Designing a nanobody against YtxJ

The target is the bacillithiol system redox-active protein YtxJ from Bacillales: MVMSKIETEEQFNELLKEDTFLLFKHSVTCPVSAEAFEQYERYILENEQLKTAYLAVQEARPLSNYVAETFDVKHQSPQAILFKSGKPAWNESHWRITYDSLSKAITE

The starting nanobody, numbered sequentially along its chain: QVQLQESGGGLVQAGGSLRLSCAASGTIVSEVDVGWYRQAPGKERELVAGITDGGKIDYADSVKSRFTISRDNAKNTVYLQMNSLKPEDTAVYYCAAFVYDPGDADYWGQGTQVTVSS

Modelled complex:
């Protein structure tokens, strides 16, 4: 499992240098986020080459806000954001974060 | 304070119809994602239908073509029209709104019981 928990802009910006990078915004108090996180975990276990990280919104609010403001992606949690060449290419939230939606976004 | 109030549940015979309402206050239903979930005794809560702030709609496979989610922005209310009801639709139905400000919280109503007799 190649999933990192990040808290800082520095950590995020290093990962943003990758050709493809998947960020997951997790809400630690939200059952729907827990369900989405399980889908995300299942996907990354089966796709170990993917560069990915998650943040816990309640623990890393400044980083979460930085991402939304810098890339003009409306903040939500849970939220998955796919970056390609340092730019947002896809995002989804809540019940729409599934193994299948992640697979489709990453492979297509 | 975000508050959600479900109504419209009850007892209905198989093949019948019910319309559930989720009246919201403290948030605007067109600006957030809203979902209908259900939980039958001894089972995990599951998504039934959802509508995003952008108007995208999703249904669980078990209810496709029988249930319709909609919203009325003037009444700040989200509806679930349930047709061709089956005994396996028996559950407590919950409305949930996903509000990122403040605190990235999901808000839930208290639920409304739907019972479908054979």
């Amino acid at each position: 499992m190649v999933m990192s928990k990040i808290e800082t802009e520095e950590q995020f910006n290093e990962l943003l240098k990758e050709d493809t990078f998947l960020l997951f915004k997790h809400s630690v108090t939200c059952p729907v986020s827990a369900e989405a996180f399980e889908q995300y975990e299942r996907y990354i276990l089966e796709n170990e080459q993917l560069k990915t990280a998650y943040l816990a919104v309640q623990e890393a609010r400044p980083l979460s806000n930085y991402v939304a403001e810098t890339f003009d992606v409306k903040h939500q949690s849970p939220q998955a954001i796919l970056f390609k060449s340092g730019k947002p290419a896809w995002n989804e939230s809540h019940w729409r974060i599934t193994y299948d939606s992640l697979s489709k976004a990453i492979t297509e | 304070q975000v508050q959600l109030q479900e109504s419209g549940g009850g007892l209905v015979q198989a093949g019948g119809s019910l319309r559930l309402s989720c009246a919201a206050s403290g948030t605007i239903v067109s600006e957030v994602d809203v979902g209908w979930y259900r939980q039958a005794p001894g089972k995990e809560r599951e998504l039934v239908a959802g509508i995003t702030d952008g108007g995208k709609i999703d249904y669980a496979d078990s209810v496709k073509s029988r249930f319709t989610i909609s919203r009325d922005n003037a009444k700040n209310t989200v509806y679930l029209q349930m047709n061709s009801l089956k005994p396996e639709d028996t559950a407590v139905y919950y409305c949930a709104a996903f509000v990122y400000d403040p605190g990235d919280a999901d808000y839930w109503g208290q639920g409304t019981q739907v019972t479908v007799s054979s």

All structures and binding outcomes here are computed predictions rather than measurements.

Is the K56R+D106A variant expected to keep, gain or lose binding to the target? Likely to keep it, so the starting design remains the running best. Like the lysine, binder Arg56 forms a salt bridge with target Glu92 while sitting near the like charge of target Arg96. In CDR3, Ala106 gives up most of the contact with target Cys30, apparently at little cost.

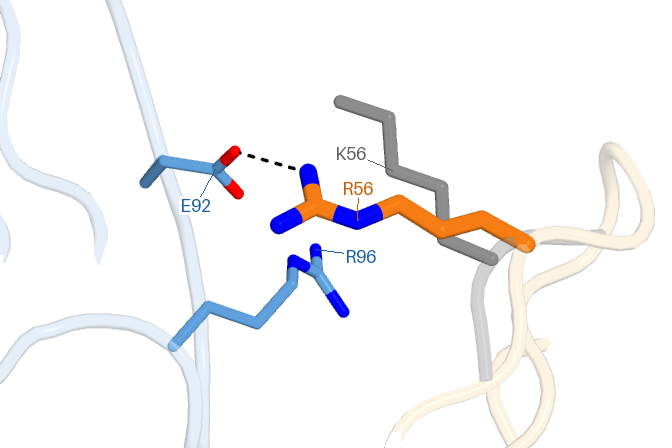
K56R beside target Glu92 and Arg96, with the old side chain gray, the new one orange and target residues blue. Only one of the repeated predictions is pictured each time, with dashes for its possible hydrogen bonds; only those that persist from model to model count as bonds in the text.

Does Y100S+A105D leave predicted binding better or worse than the running best? Better, and both mutations carry forward. Binder Tyr100 lies against target Lys74 and His75, whereas the smaller serine hydrogen-bonds to target Gln76. Binder position 105 has no stable contact before or after. The new bond may help, but this step cannot separate the two mutations.

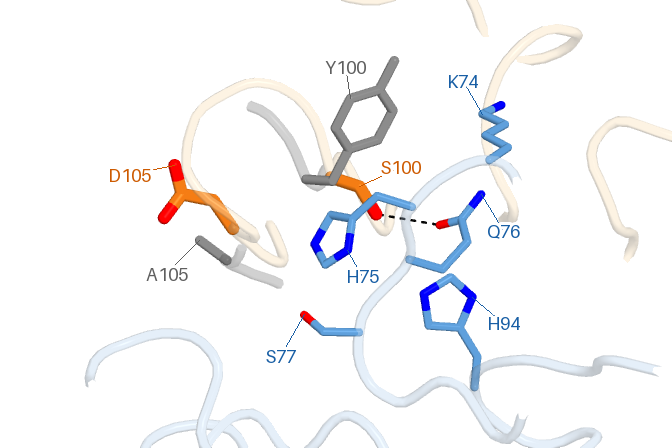
Y100S+A105D with target Lys74, His75 and Gln76.

If we introduce F98I+S100T+G103L+D104V, should we expect improvement? No, expect a steep decline. The variant cannot be placed reliably on the target. One plausible cause is the loss of binder Asp104, since valine cannot reproduce its salt bridge to target Arg61 or its side-chain hydrogen bonds to target His75 and Ser77.

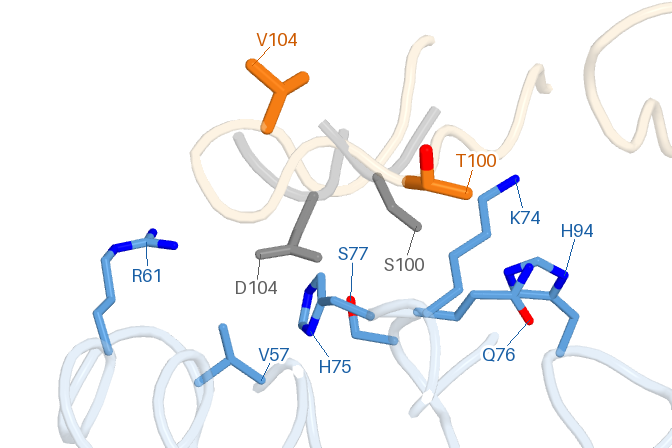
D104V and S100T with target Arg61, His75, Gln76 and Ser77.

Should F98Y+D104G keep, gain or lose binding? It is likely to lose binding. Binder Tyr98 retains phenylalanine's contacts with target Val32, His94 and Trp95, but Gly104 trades the aspartate's polar network for a faint touch on target Ser77. That makes D104G the likelier cause.

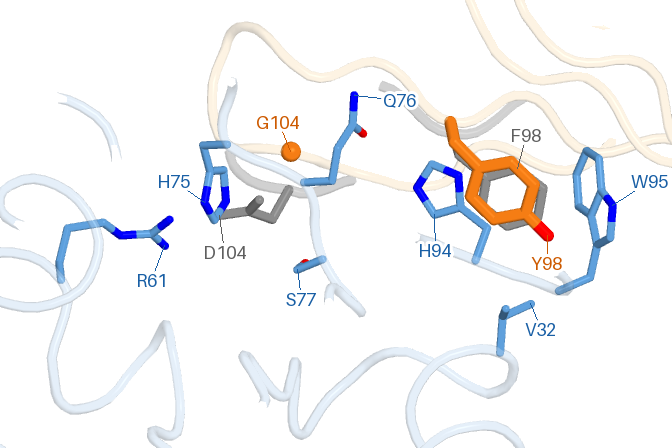
F98Y+D104G with target Val32, Arg61, Ser77 and Trp95.

Is modelled binding better or worse with F98L+S100K? Worse. Binder Leu98 reaches the same target residues as the ring it replaces, though perhaps less snugly. Binder Lys100 loses the hydrogen bond to target Gln76 and brings a positive charge close to target Lys74, which probably repels it.

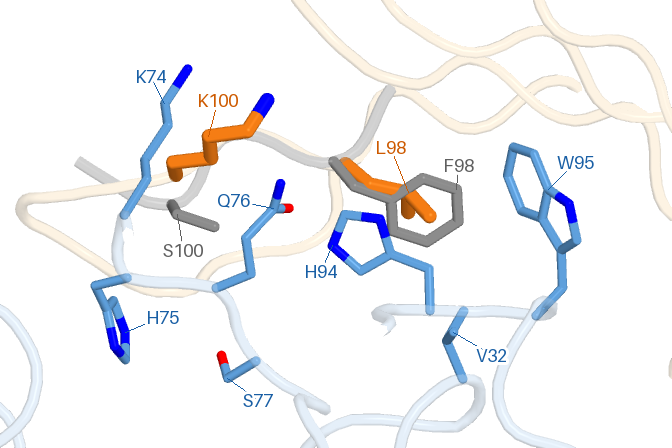
F98L+S100K with target Val32, Lys74, Gln76 and Trp95.

Would E31T+G35N+G50K+D104R improve the binder? No, expect a large decline. No trustworthy complex emerges, so explanations are tentative. D104R reverses the charge facing target Arg61, and larger side chains at binder positions 35 and 50 could crowd target Trp95.

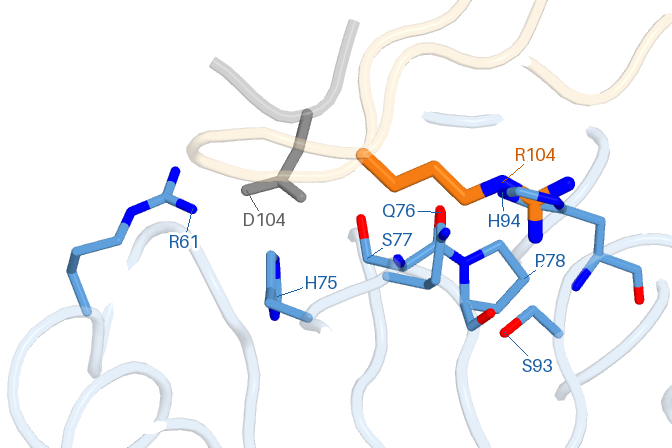
D104R laid onto the earlier design's pose, with target Arg61, His75 and Ser77.

Is D53S+S100D expected to keep, gain or lose binding? Likely to keep it, and the running best is unchanged. In CDR2, Ser53 forfeits a salt bridge to target Lys74. Meanwhile binder Asp100 rests against target Gln76 and hydrogen-bonds to target His94 and the Ser77 backbone. Loss and gain may cancel.

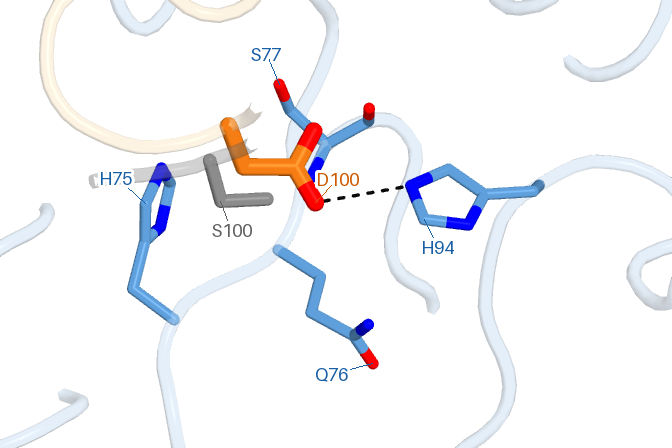
S100D with target Gln76, Ser77 and His94.

Does G54D+K56R+P102D+D106A leave predicted binding better or worse? Better, and this becomes the running best. Binder Pro102 only grazes target Arg61, while Asp102 engages it through a backbone hydrogen bond. As Ala106 loosens its contact with target Cys30, binder Asp105 settles against that residue, and framework Tyr37 meets target Val32. Binder Arg56 keeps the lysine's partners, and Asp54 finds none. Since K56R+D106A is neutral on the starting design, the new aspartates may be responsible, though neither is tested alone.

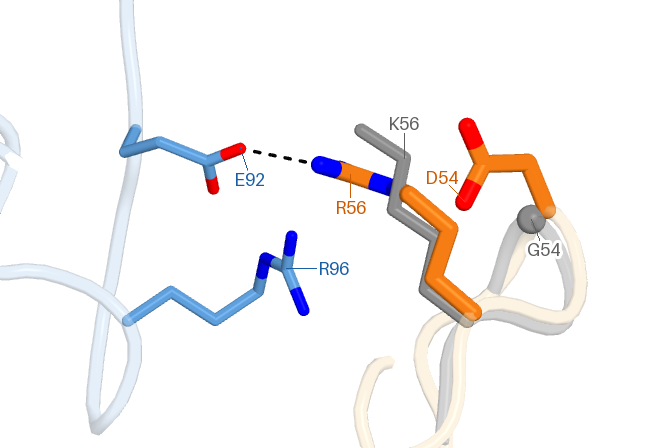
K56R and G54D with target Glu92 and Arg96.

If we introduce G50E+R56K+F98N+D104G, should the binder improve? No, expect much weaker binding, with no dependable fit to inspect. The binder loses both its aromatic ring against target Val32, His94 and Trp95 and an aspartate paired with target Arg61, which plausibly undermines both patches at once.

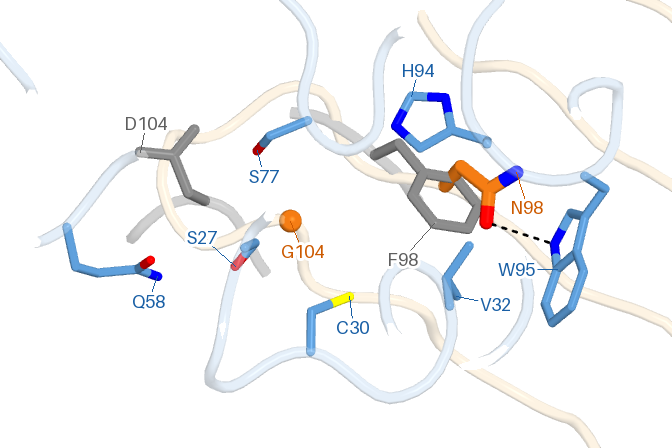
D104G and F98N with target Ser27, Val32, Ser77 and Trp95.

Will T52M+D104H keep, gain or lose binding? Likely to lose a great deal. Binder Met52 makes fuller contact with target Trp95 and Arg96 than threonine does, but His104 holds none of the aspartate's links to target Ser27, Val57, Arg61, His75 and Ser77. Binder Asp105 picks up hydrogen bonds to both serines, seemingly too little to compensate.

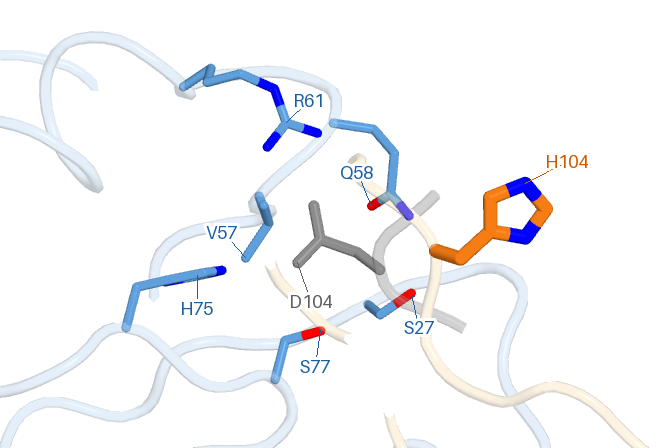
D104H with target Ser27, Arg61, His75 and Ser77.

Is G50S+F98Y predicted to bind better or worse than the running best? Far worse, and its placement is uncertain. Both mutations add bulk near target Trp95. Binder Tyr98 keeps its contacts in an earlier step, so crowding by Ser50 is a reasonable but unproven guess.

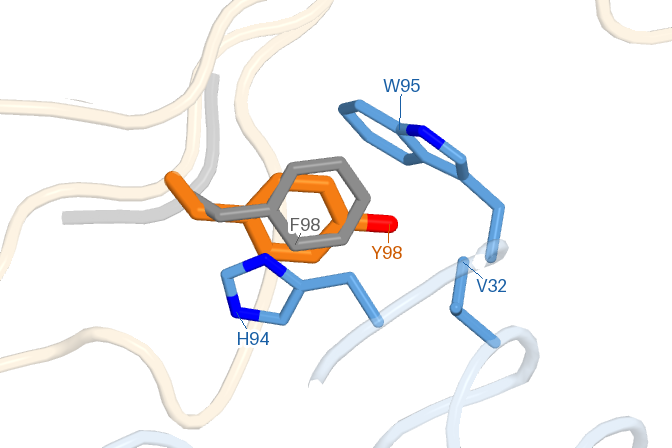
F98Y with target Val32, His94 and Trp95.

Should we expect R56V+D104S to improve the binder? No, expect a decline. Binder Val56 cannot form the salt bridge with target Glu92, and Ser104 has no lasting contact, so its bridge to target Arg61 goes too. New hydrogen bonds from binder Asp105 to target Ser27 and Thr29 apparently do not repay those losses.

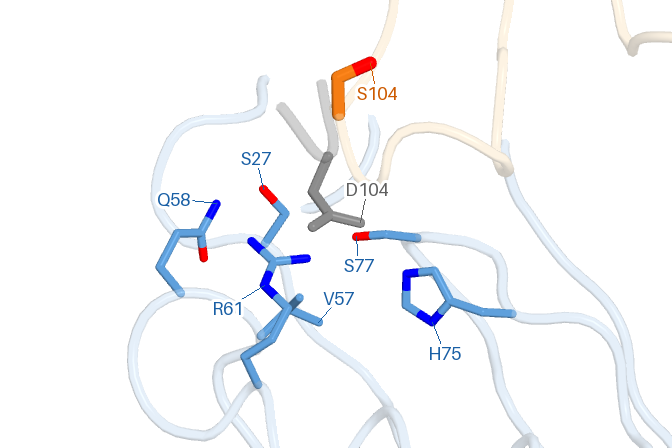
D104S with target Ser27, Arg61, His75 and Ser77.

Is E31D+G103Y expected to keep, gain or lose binding? Likely to gain, and both mutations join the running best. In CDR1, Glu31 merely brushes target Lys74, while Asp31 makes a backbone hydrogen bond with it. Binder Tyr103 has no stable target contact, but its neighbor Asp102 gains a salt bridge to target Arg61, and binder Ser100 now lies against target Lys74. Replacing a flexible glycine may help shape CDR3, although either mutation could account for the gain.

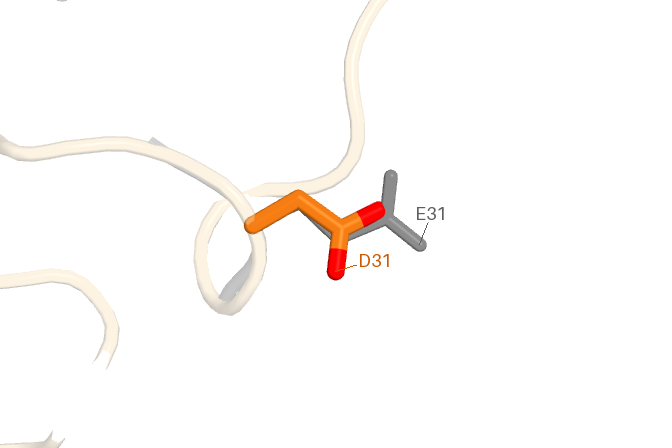
E31D, with no target residue close enough to be drawn.

Does R56N+S100H make computed binding better or worse? Worse. Binder Asn56 still touches target Arg96 but lacks the charge to pair with target Glu92. Binder His100 keeps serine's contacts and adds target Gln76, yet binder Asp31 and Asp53 lose their bonds to target Lys74. Either disruption could matter.

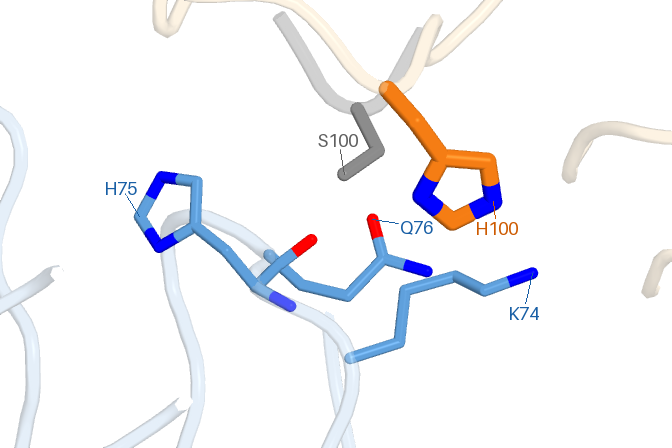
S100H with target Lys74, His75 and Gln76.

Would introducing R56K+D105A improve the binder? No, expect a sharp decline. Binder Lys56 preserves arginine's contacts, whereas Ala105 lets go of target Cys30, and binder Asp102 loses its salt bridge to target Arg61. This suggests that Asp105 supports the arrangement of CDR3, though the contacts do not fully explain so large a drop.

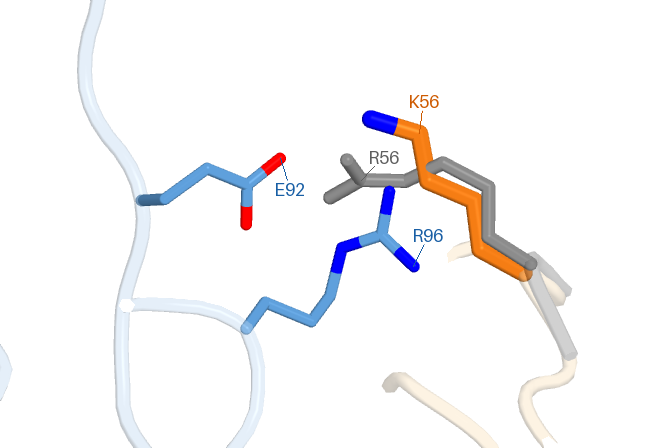
R56K with target Glu92 and Arg96.

Should G35D+I51N keep, gain or lose binding? Likely to lose much of it. Binder Asp35 gains a hydrogen bond to target Trp95, but binder Asp58 loses its own, and Asp33 no longer rests against that ring. Binder Asn51 loses isoleucine's slight contact there. Burying a charge may be costly, and replacing the hydrophobic isoleucine could unsettle the nanobody's fold.

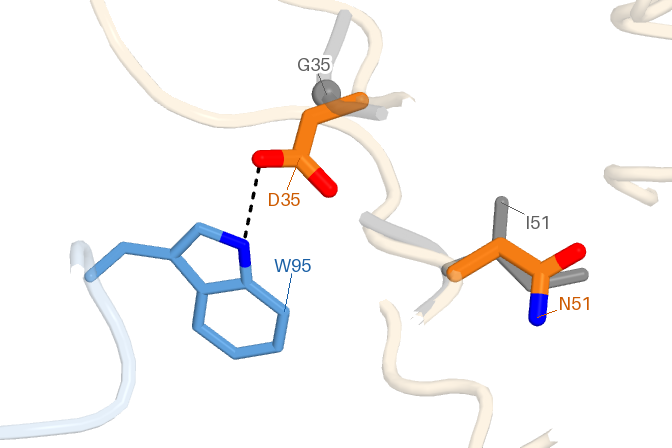
G35D+I51N with target Trp95.

The best design overall carries E31D+G54D+K56R+Y100S+P102D+G103Y+A105D+D106A. Its interface is modelled with confidence, and it is predicted to bind far better than the start.

Its sequence: QVQLQESGGGLVQAGGSLRLSCAASGTIVSDVDVGWYRQAPGKERELVAGITDDGRIDYADSVKSRFTISRDNAKNTVYLQMNSLKPEDTAVYYCAAFVSDDYDDAYWGQGTQVTVSS

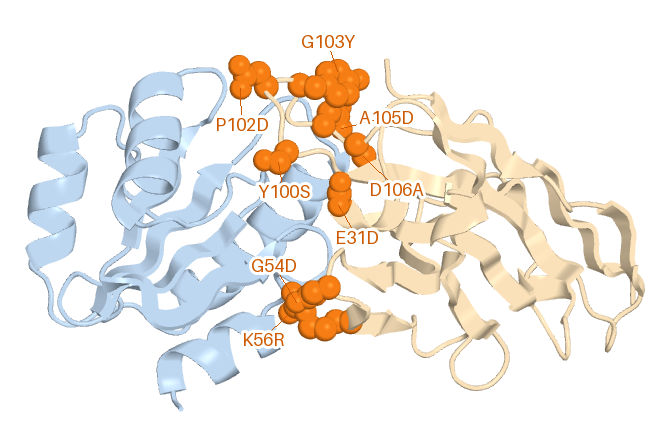
The final complex, with the target pale blue, the binder pale orange and side chains that differ from the start as orange spheres.

What does YtxJ want from a binder? The predictions favor an acidic CDR3. Binder Asp104 bonds to target Ser27, Arg61, His75 and Ser77, supported by binder Asp102 at target Arg61 and binder Asp105 at target Cys30. They also favor binder Phe98 against target Val32, His94 and Trp95. Every variant replacing Asp104 or Phe98 fares worse, though each carries other mutations too.

Around this core, the predictions favor a positive side chain at binder position 56 for target Glu92, aspartates at 31 and 53 near target Lys74, and a small polar residue at 100. Binder Asp33, Leu47 and Asp58 surround target Trp95, but are never varied. The predictions argue against positive charges facing target Arg61 or Lys74, and against enlarging binder Gly35 or Gly50, which appear to leave room for target Trp95.